# Mutating a helical minibinder against a CoA-binding domain

The target was a CoA-binding domain-containing protein from Actinomycetota: MRERELADKAKVIAVVGASPDIYRPSNTVMRYLVAAGYDVRPVRPGGGTIYGRACVDSLSQIDVPIDIVDVFRNPGALVDVAKEAAQVGAKCLWLQEGLQSAEAARIAREAGLEYVENRCIKKVLNAAG

The starting binder had 63 residues: MSLEMRRRLDRMARLTHAMIQEYNEANPGATMPDPVLQRLIKTFDIIMDILKKDQKEREAAAQ

Here is the predicted structure of the unmutated complex.
Amino acid sequence: MRERELADKAKVIAVVGASPDIYRPSNTVMRYLVAAGYDVRPVRPGGGTIYGRACVDSLSQIDVPIDIVDVFRNPGALVDVAKEAAQVGAKCLWLQEGLQSAEAARIAREAGLEYVENRCIKKVLNAAG
Amino acid sequence: MSLEMRRRLDRMARLTHAMIQEYNEANPGATMPDPVLQRLIKTFDIIMDILKKDQKEREAAAQ
Repeated sequence: MRERELADKAKVIAVVGASPDIYRPSNTVMRYLVAAGYDVRPVRPGGGTIYGRACVDSLSQIDVPIDIVDVFRNPGALVDVAKEAAQVGAKCLWLQEGLQSAEAARIAREAGLEYVENRCIKKVLNAAG
Repeated sequence: MSLEMRRRLDRMARLTHAMIQEYNEANPGATMPDPVLQRLIKTFDIIMDILKKDQKEREAAAQ
């Protein structure tokens, strides 16, 4: 499965829309990714740490190549996130469950990014092969 | 389930999450799979699933 291959090869995952709220899906997925050994970079305004990882305000503040931009933002933000992911040269734009955007997909693919939509990376990694 | 059982499960969930938080704060920047952390997270998720299912059943009964 292509999504599984992308997740298996990734080392650095930026979680856009990260949250310290344990009831938010981004928090659930992030704690799983941290435990699985990924270099997780939470992106959210307001600073602080989540599961021991320092938050940054934008993708451009991440000082290493980003393998996956894992997105938990509302639909109105998806195009802007796609533009940011393309601008920083991320390898993959990954929209979580319930999120899809034809324009974000177009932006990502034209910039050479792999594109995944409406898929939980945690569930992809937990799928029995 | 009873109110007392729900309260006990809630306390267990909160404690388990606090352990996950403390564990990660003590090991910042770790990039290796961590079976202890994975098992703590699984325990937390199981407790939360029990609580969420009970809440859904209670909401359905209140309608």

The site combined a target helix bearing Arg31 and Ala35 with loops bearing Ile22, Tyr23 and Tyr51. The binder's first helix lay against target Tyr51, its connecting loop passed target Ala35, and its second helix crossed target Arg31.

All structures and binding outcomes here were computed, and none was measured experimentally. Below, residues belong to the binder unless labelled as the target's.

## Round 1: D34R+F44Y

Asp34, in the loop, shared a backbone hydrogen bond with target Ala35, while Phe44, in helix 2, rested against target Ile22 and Arg31. Predicted affinity fell sharply, and the binder could not be reliably placed. Either the charge reversal or the added hydroxyl could have been responsible.

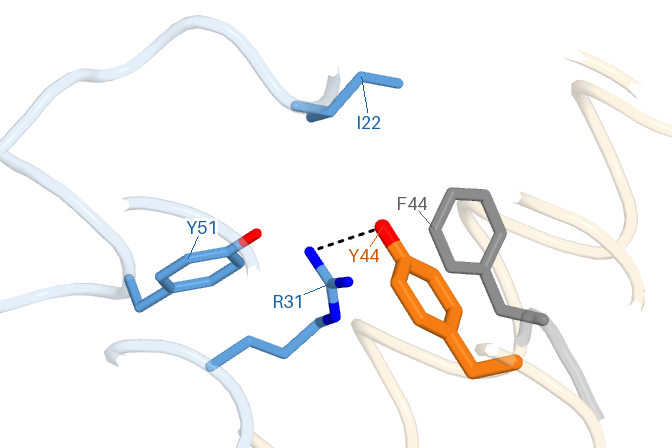
F44Y is shown with the old side chain gray, the new one orange, and target Ile22, Arg31 and Tyr51 blue. The close-ups each come from a single predicted structure, whose polar contacts are dashed; the discussion ignores those that don't recur across predictions.

## Round 2: H17L

His17, in helix 1, touched target Ile22 and Tyr51 and hydrogen-bonded to the latter. The calculation disfavored the mutation and left the binding mode uncertain. Leucine probably could not replace the flat, polar ring.

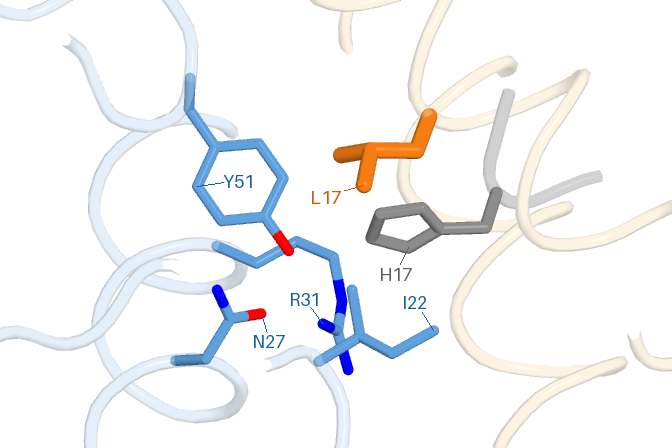
H17L is shown with target Ile22, Asn27, Arg31 and Tyr51.

## Round 3: D45E+M48Y

On helix 2, Asp45 formed a salt bridge with target Arg31, and Met48 met target Tyr23. The pair brought a large predicted loss. No dependable complex emerged, though a longer acid or a rigid ring may have fitted poorly.

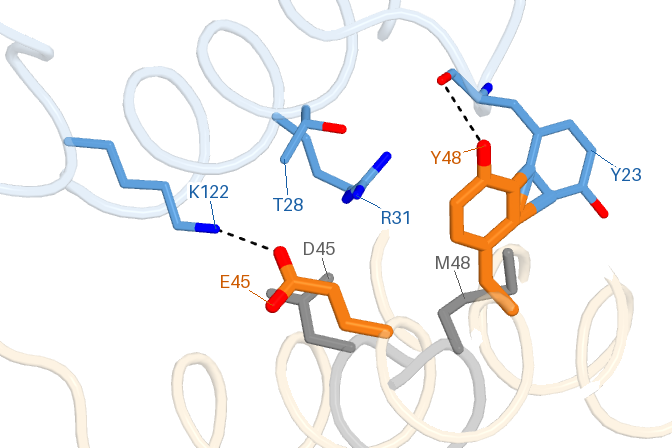
D45E+M48Y appears beside target Tyr23, Thr28, Arg31 and Lys122.

## Round 4: L37V

Leu37, early in helix 2, leaned on target Ala35. The modelled interaction became much weaker, with no trustworthy placement. Valine is shorter and less suited to helices, and either property might have mattered.

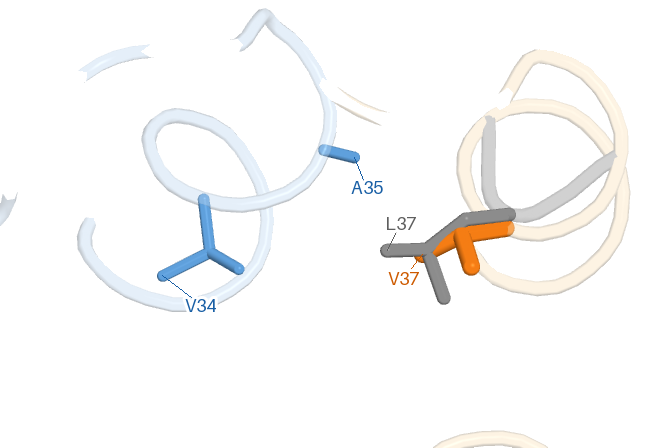
L37V is overlaid on the earlier pose, near target Val34 and Ala35.

## Round 5: F44L

Phe44, lying against target Ile22 and Arg31, became leucine. Predicted affinity rose greatly, and this variant replaced the start as the running best.

The binder shifted, setting Leu44 against target Arg31 and Tyr51. Asn24 now reached target Gly52, Met32 target Ala35, and Leu51 target Tyr23. Meanwhile, target Tyr51 lost its hydrogen bond to His17 and its packing with Gln21 and Asn24. A smaller, still hydrophobic side chain apparently let the whole binder settle differently.

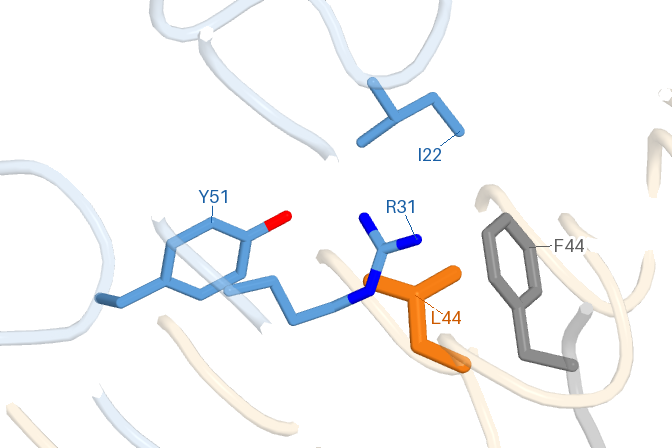
F44L is drawn among target Ile22, Arg31 and Tyr51.

## Round 6: R14L+H17L

In helix 1, Arg14 grazed target Ile22 and Tyr23, and His17 contacted target Ile22 and Tyr51. Predicted affinity decreased steeply. Both leucines retained only target Ile22, and Met32 and Leu51 lost their packing, although Ile41 reached target Tyr51. Removing histidine plausibly contributed, as in round 2.

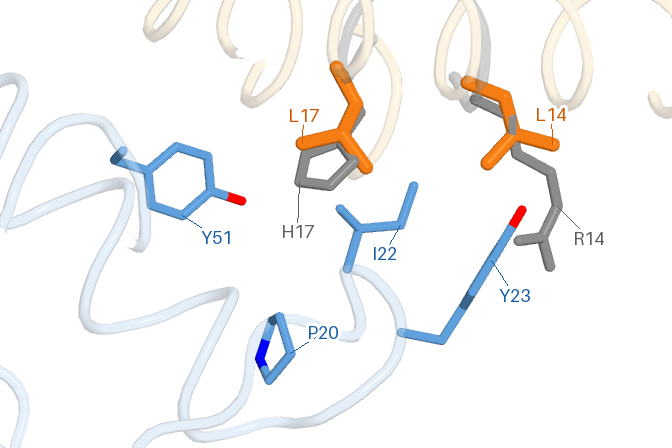
R14L+H17L is shown with target Pro20, Ile22, Tyr23 and Tyr51.

## Round 7: I20S+Q21R

Further along helix 1, Ile20 pressed against target Tyr51, while Gln21 skimmed target Thr49 and Tyr51. The pair was strongly disfavored by the calculation and had no well-defined position. Serine may have removed hydrophobic cover from the tyrosine, but arginine's effect could not be separated.

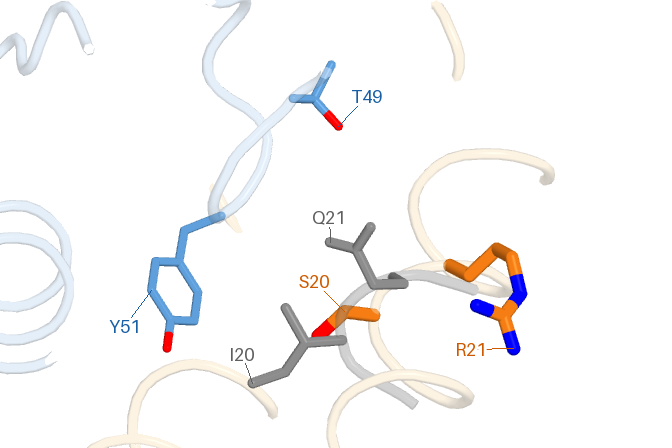
I20S+Q21R is overlaid on the earlier pose, beside target Thr49 and Tyr51.

## Round 8: I41W

Ile41, in helix 2, lay against target Arg31. Tryptophan caused a large predicted loss and left the docking uncertain. Its double ring was probably too bulky for this central position.

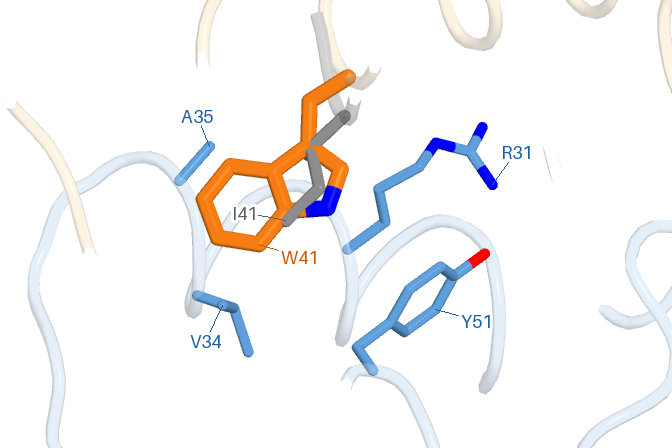
I41W appears with target Arg31, Val34, Ala35 and Tyr51.

## Round 9: N24L

Asn24, near the end of helix 1, touched target Gly52. Predicted affinity was essentially unchanged, and the mutation was not kept. Leu24 met target Tyr51, and Gln21 and Met32 gained hydrogen bonds to the target backbone. However, Leu44 left target Tyr51 and Asp45 lost a salt bridge to target Lys122, so the changes may have cancelled.

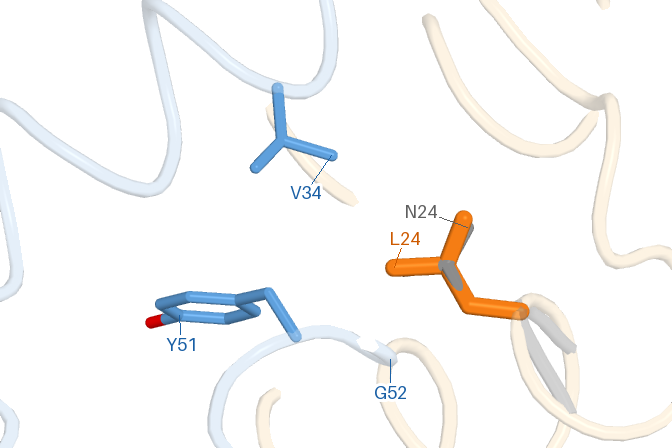
N24L is shown near target Val34, Tyr51 and Gly52, with the old binder overlaid on the new pose.

## Round 10: Q21A+L44F

Gln21 brushed target Thr49 and Tyr51, and Leu44 contacted target Arg31 and Tyr51. The modelled interaction weakened greatly, leaving no reliable arrangement. Undoing round 5 was the likely cause, although alanine was not tested alone.

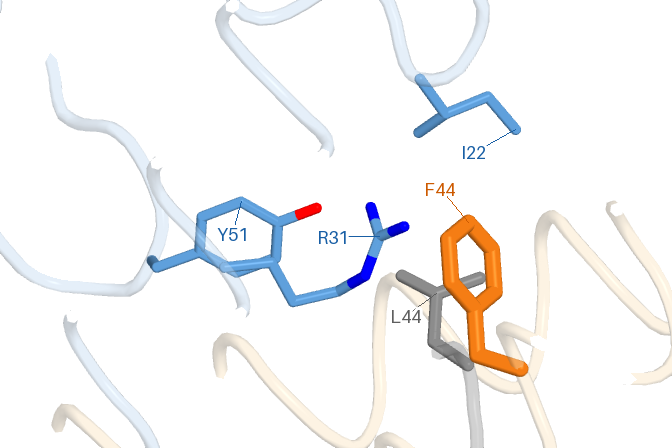
L44F is drawn with target Ile22, Arg31 and Tyr51.

## Round 11: M32E

Met32, in the loop, rested on target Ala35. Predicted affinity decreased. Glu32 found no lasting partner, though Ile41 picked up contact with that alanine. A carboxylate was presumably a poor match for the target's methyl group.

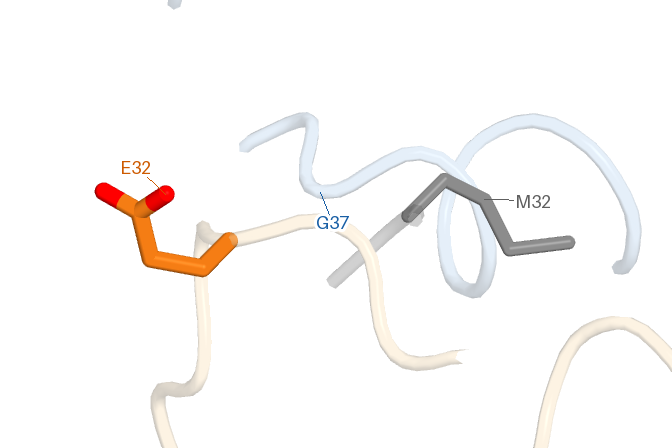
M32E is shown near target Gly37, with the old binder overlaid on the new pose.

## Round 12: L44V+K52Y

Leu44 spanned target Arg31 and Tyr51, while Lys52, later in helix 2, just reached target Thr28. A large predicted loss followed. Val44 kept only target Arg31, and Tyr52 made no consistent contact. Valine may have been too short, though losing lysine could also have hurt.

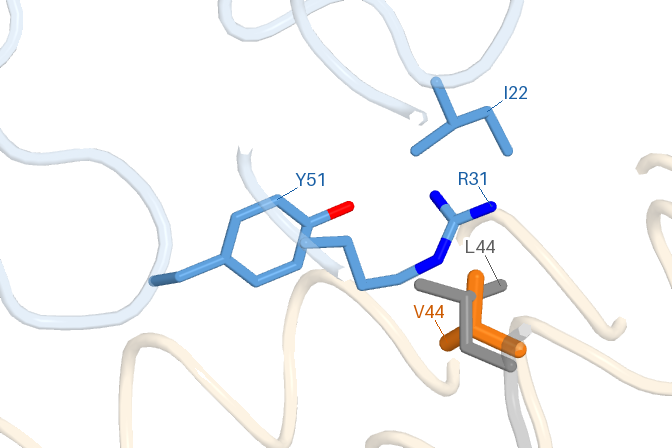
L44V appears among target Ile22, Arg31 and Tyr51.

## Round 13: L44K+L51I

Leu44 sat against target Arg31 and Tyr51, and Leu51, on the same helix, against target Tyr23. Predicted affinity fell steeply, and the binder's placement became doubtful. A positive charge beside target Arg31 was a plausible cause, though not an isolated one.

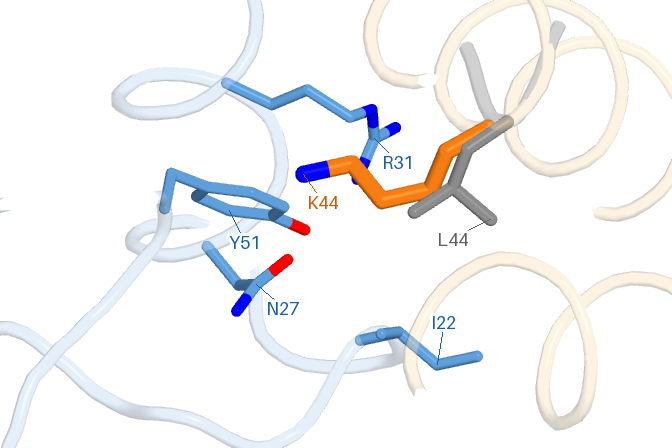
L44K is overlaid on the earlier pose, with target Ile22, Asn27, Arg31 and Tyr51.

## Round 14: N24L+P33S

Asn24 contacted target Gly52, whereas Pro33, in the loop, had no stable partner. Predicted affinity increased, and both mutations entered the running best.

Leu24 nestled against target Val34 and Tyr51, while Ser33 stayed free. Gln21 packed against target Tyr51 and hydrogen-bonded to its backbone, and Met32 formed a backbone hydrogen bond with target Ala35. The contacts lost in round 9 were lost again. Since N24L alone had been neutral, replacing proline seemed to matter, perhaps by relaxing the loop.

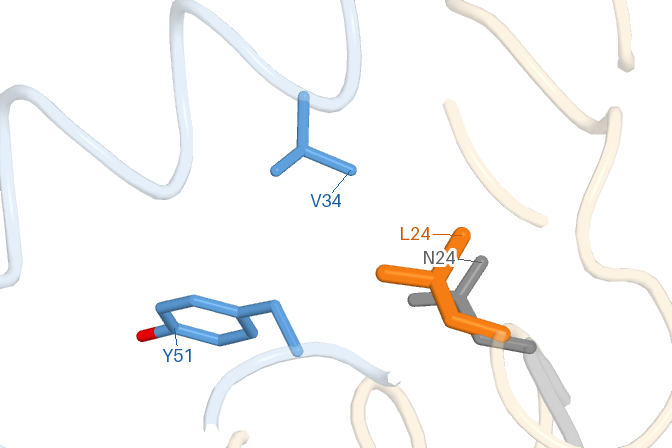
N24L is shown beside target Val34 and Tyr51, with the old binder overlaid on the new pose.

## Round 15: I20K

Ile20 still lay against target Tyr51. The calculation strongly disfavored lysine and gave no convincing complex. Together with round 7, this suggested a need for a nonpolar side chain here.

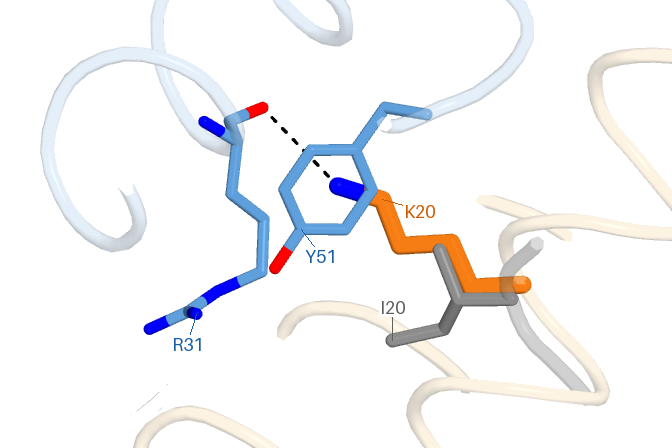
I20K is drawn with target Arg31 and Tyr51.

## Round 16: T31Y

Thr31, in the loop, lightly touched target Ala35 and Gly37. The modelled interaction got far weaker. Tyr31 only grazed those residues and target Val34, while packing was lost between Gln21 and target Tyr51 and between Leu24 and target Val34. The ring may have nudged helix 1 away.

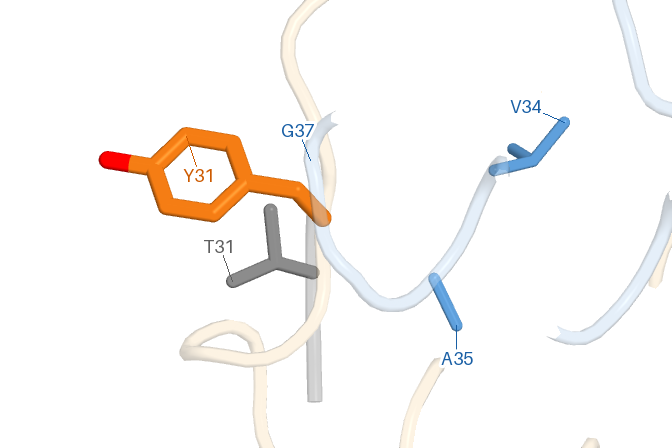
T31Y appears near target Val34, Ala35 and Gly37.

## Round 17: Q21E+R39I

Gln21 lay against target Tyr51 and hydrogen-bonded to its backbone, while Arg39, in helix 2, had no persistent contact. The result was a predicted gain, and both mutations were carried forward. Glu21 preserved glutamine's interactions, Ile39 remained off the interface, and Ile41 gained target Ala35. These contacts did not clearly explain the gain or single out either mutation.

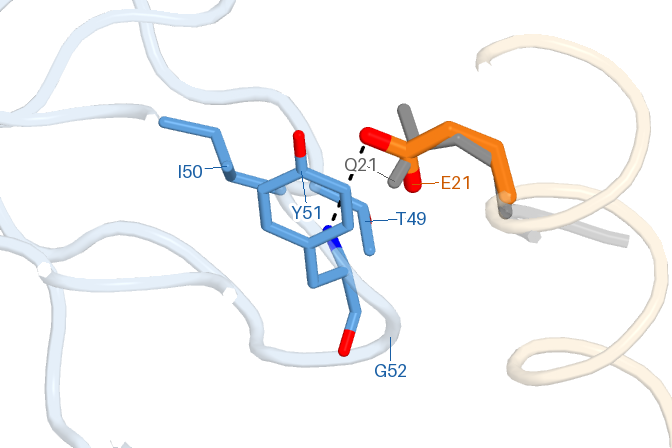
Q21E is shown with target Thr49, Ile50, Tyr51 and Gly52.

## Round 18: E21L+L24P

Glu21 and Leu24 both touched target Tyr51, with Glu21 also hydrogen-bonding to its backbone. Predicted affinity decreased sharply. Leu21 kept the packing without the hydrogen bond, and Pro24 lost steady contact. Proline may also have distorted the helix end.

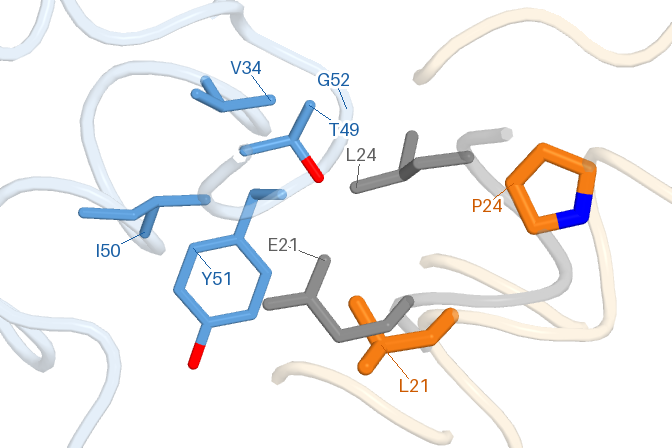
E21L+L24P is drawn beside target Val34, Thr49, Ile50, Tyr51 and Gly52.

## Round 19: L24D

Leu24, resting against target Tyr51, became aspartate. This produced a large predicted loss. Asp24 still touched the tyrosine, so the cost probably came from putting a charge in nonpolar surroundings, close to the acidic Glu21.

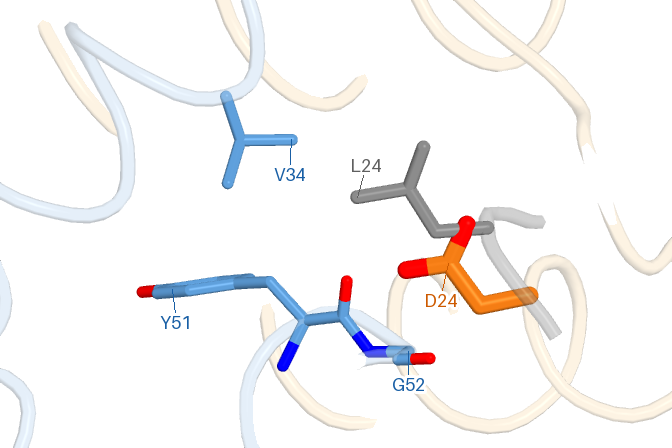
L24D appears with target Val34, Tyr51 and Gly52.

## What this target wants from a binder

The overall best design came from round 17 and carried Q21E+N24L+P33S+R39I+F44L: MSLEMRRRLDRMARLTHAMIEEYLEANPGATMSDPVLQILIKTLDIIMDILKKDQKEREAAAQ

Its predicted affinity was far above that of the start, and its interface was modelled with confidence.

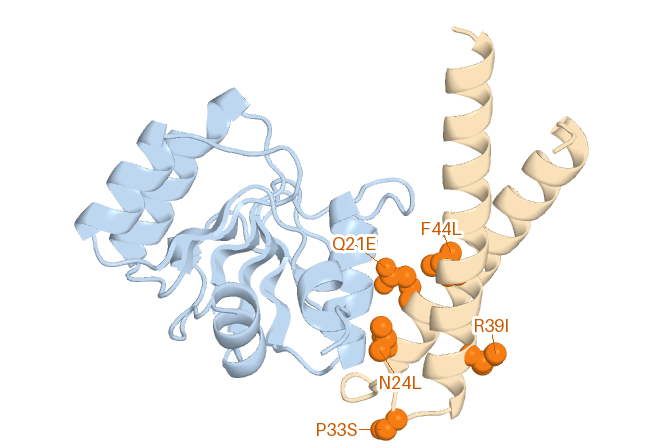
The final complex shows the target in pale blue, the binder in pale orange, and side chains changed from the start as orange spheres.

On helix 1, the predictions favored surrounding target Tyr51 with His17, nonpolar Ile20 and Leu24, and a side chain at position 21 that could hydrogen-bond to its backbone. In the loop, they favored Met32, which met target Ala35 through both packing and a backbone hydrogen bond, with serine at position 33 when Leu24 was present.

On helix 2, they favored medium-sized aliphatic residues against target Arg31: Ile41 and especially Leu44, the only mutation to give a predicted gain by itself. Asp45 supplied the salt bridge to that arginine. In the final model, Met48 and Leu51 covered target Tyr23, Asp10 hydrogen-bonded to it, and Lys52 hydrogen-bonded to target Thr28.

The calculations disfavored large rings at positions 31, 41 and 44, the charges tried at 20, 24 and 32, leucine at 17, and valine at 37. Evidence against valine or lysine at 44 and proline at 24 was less direct, because each came with a second mutation.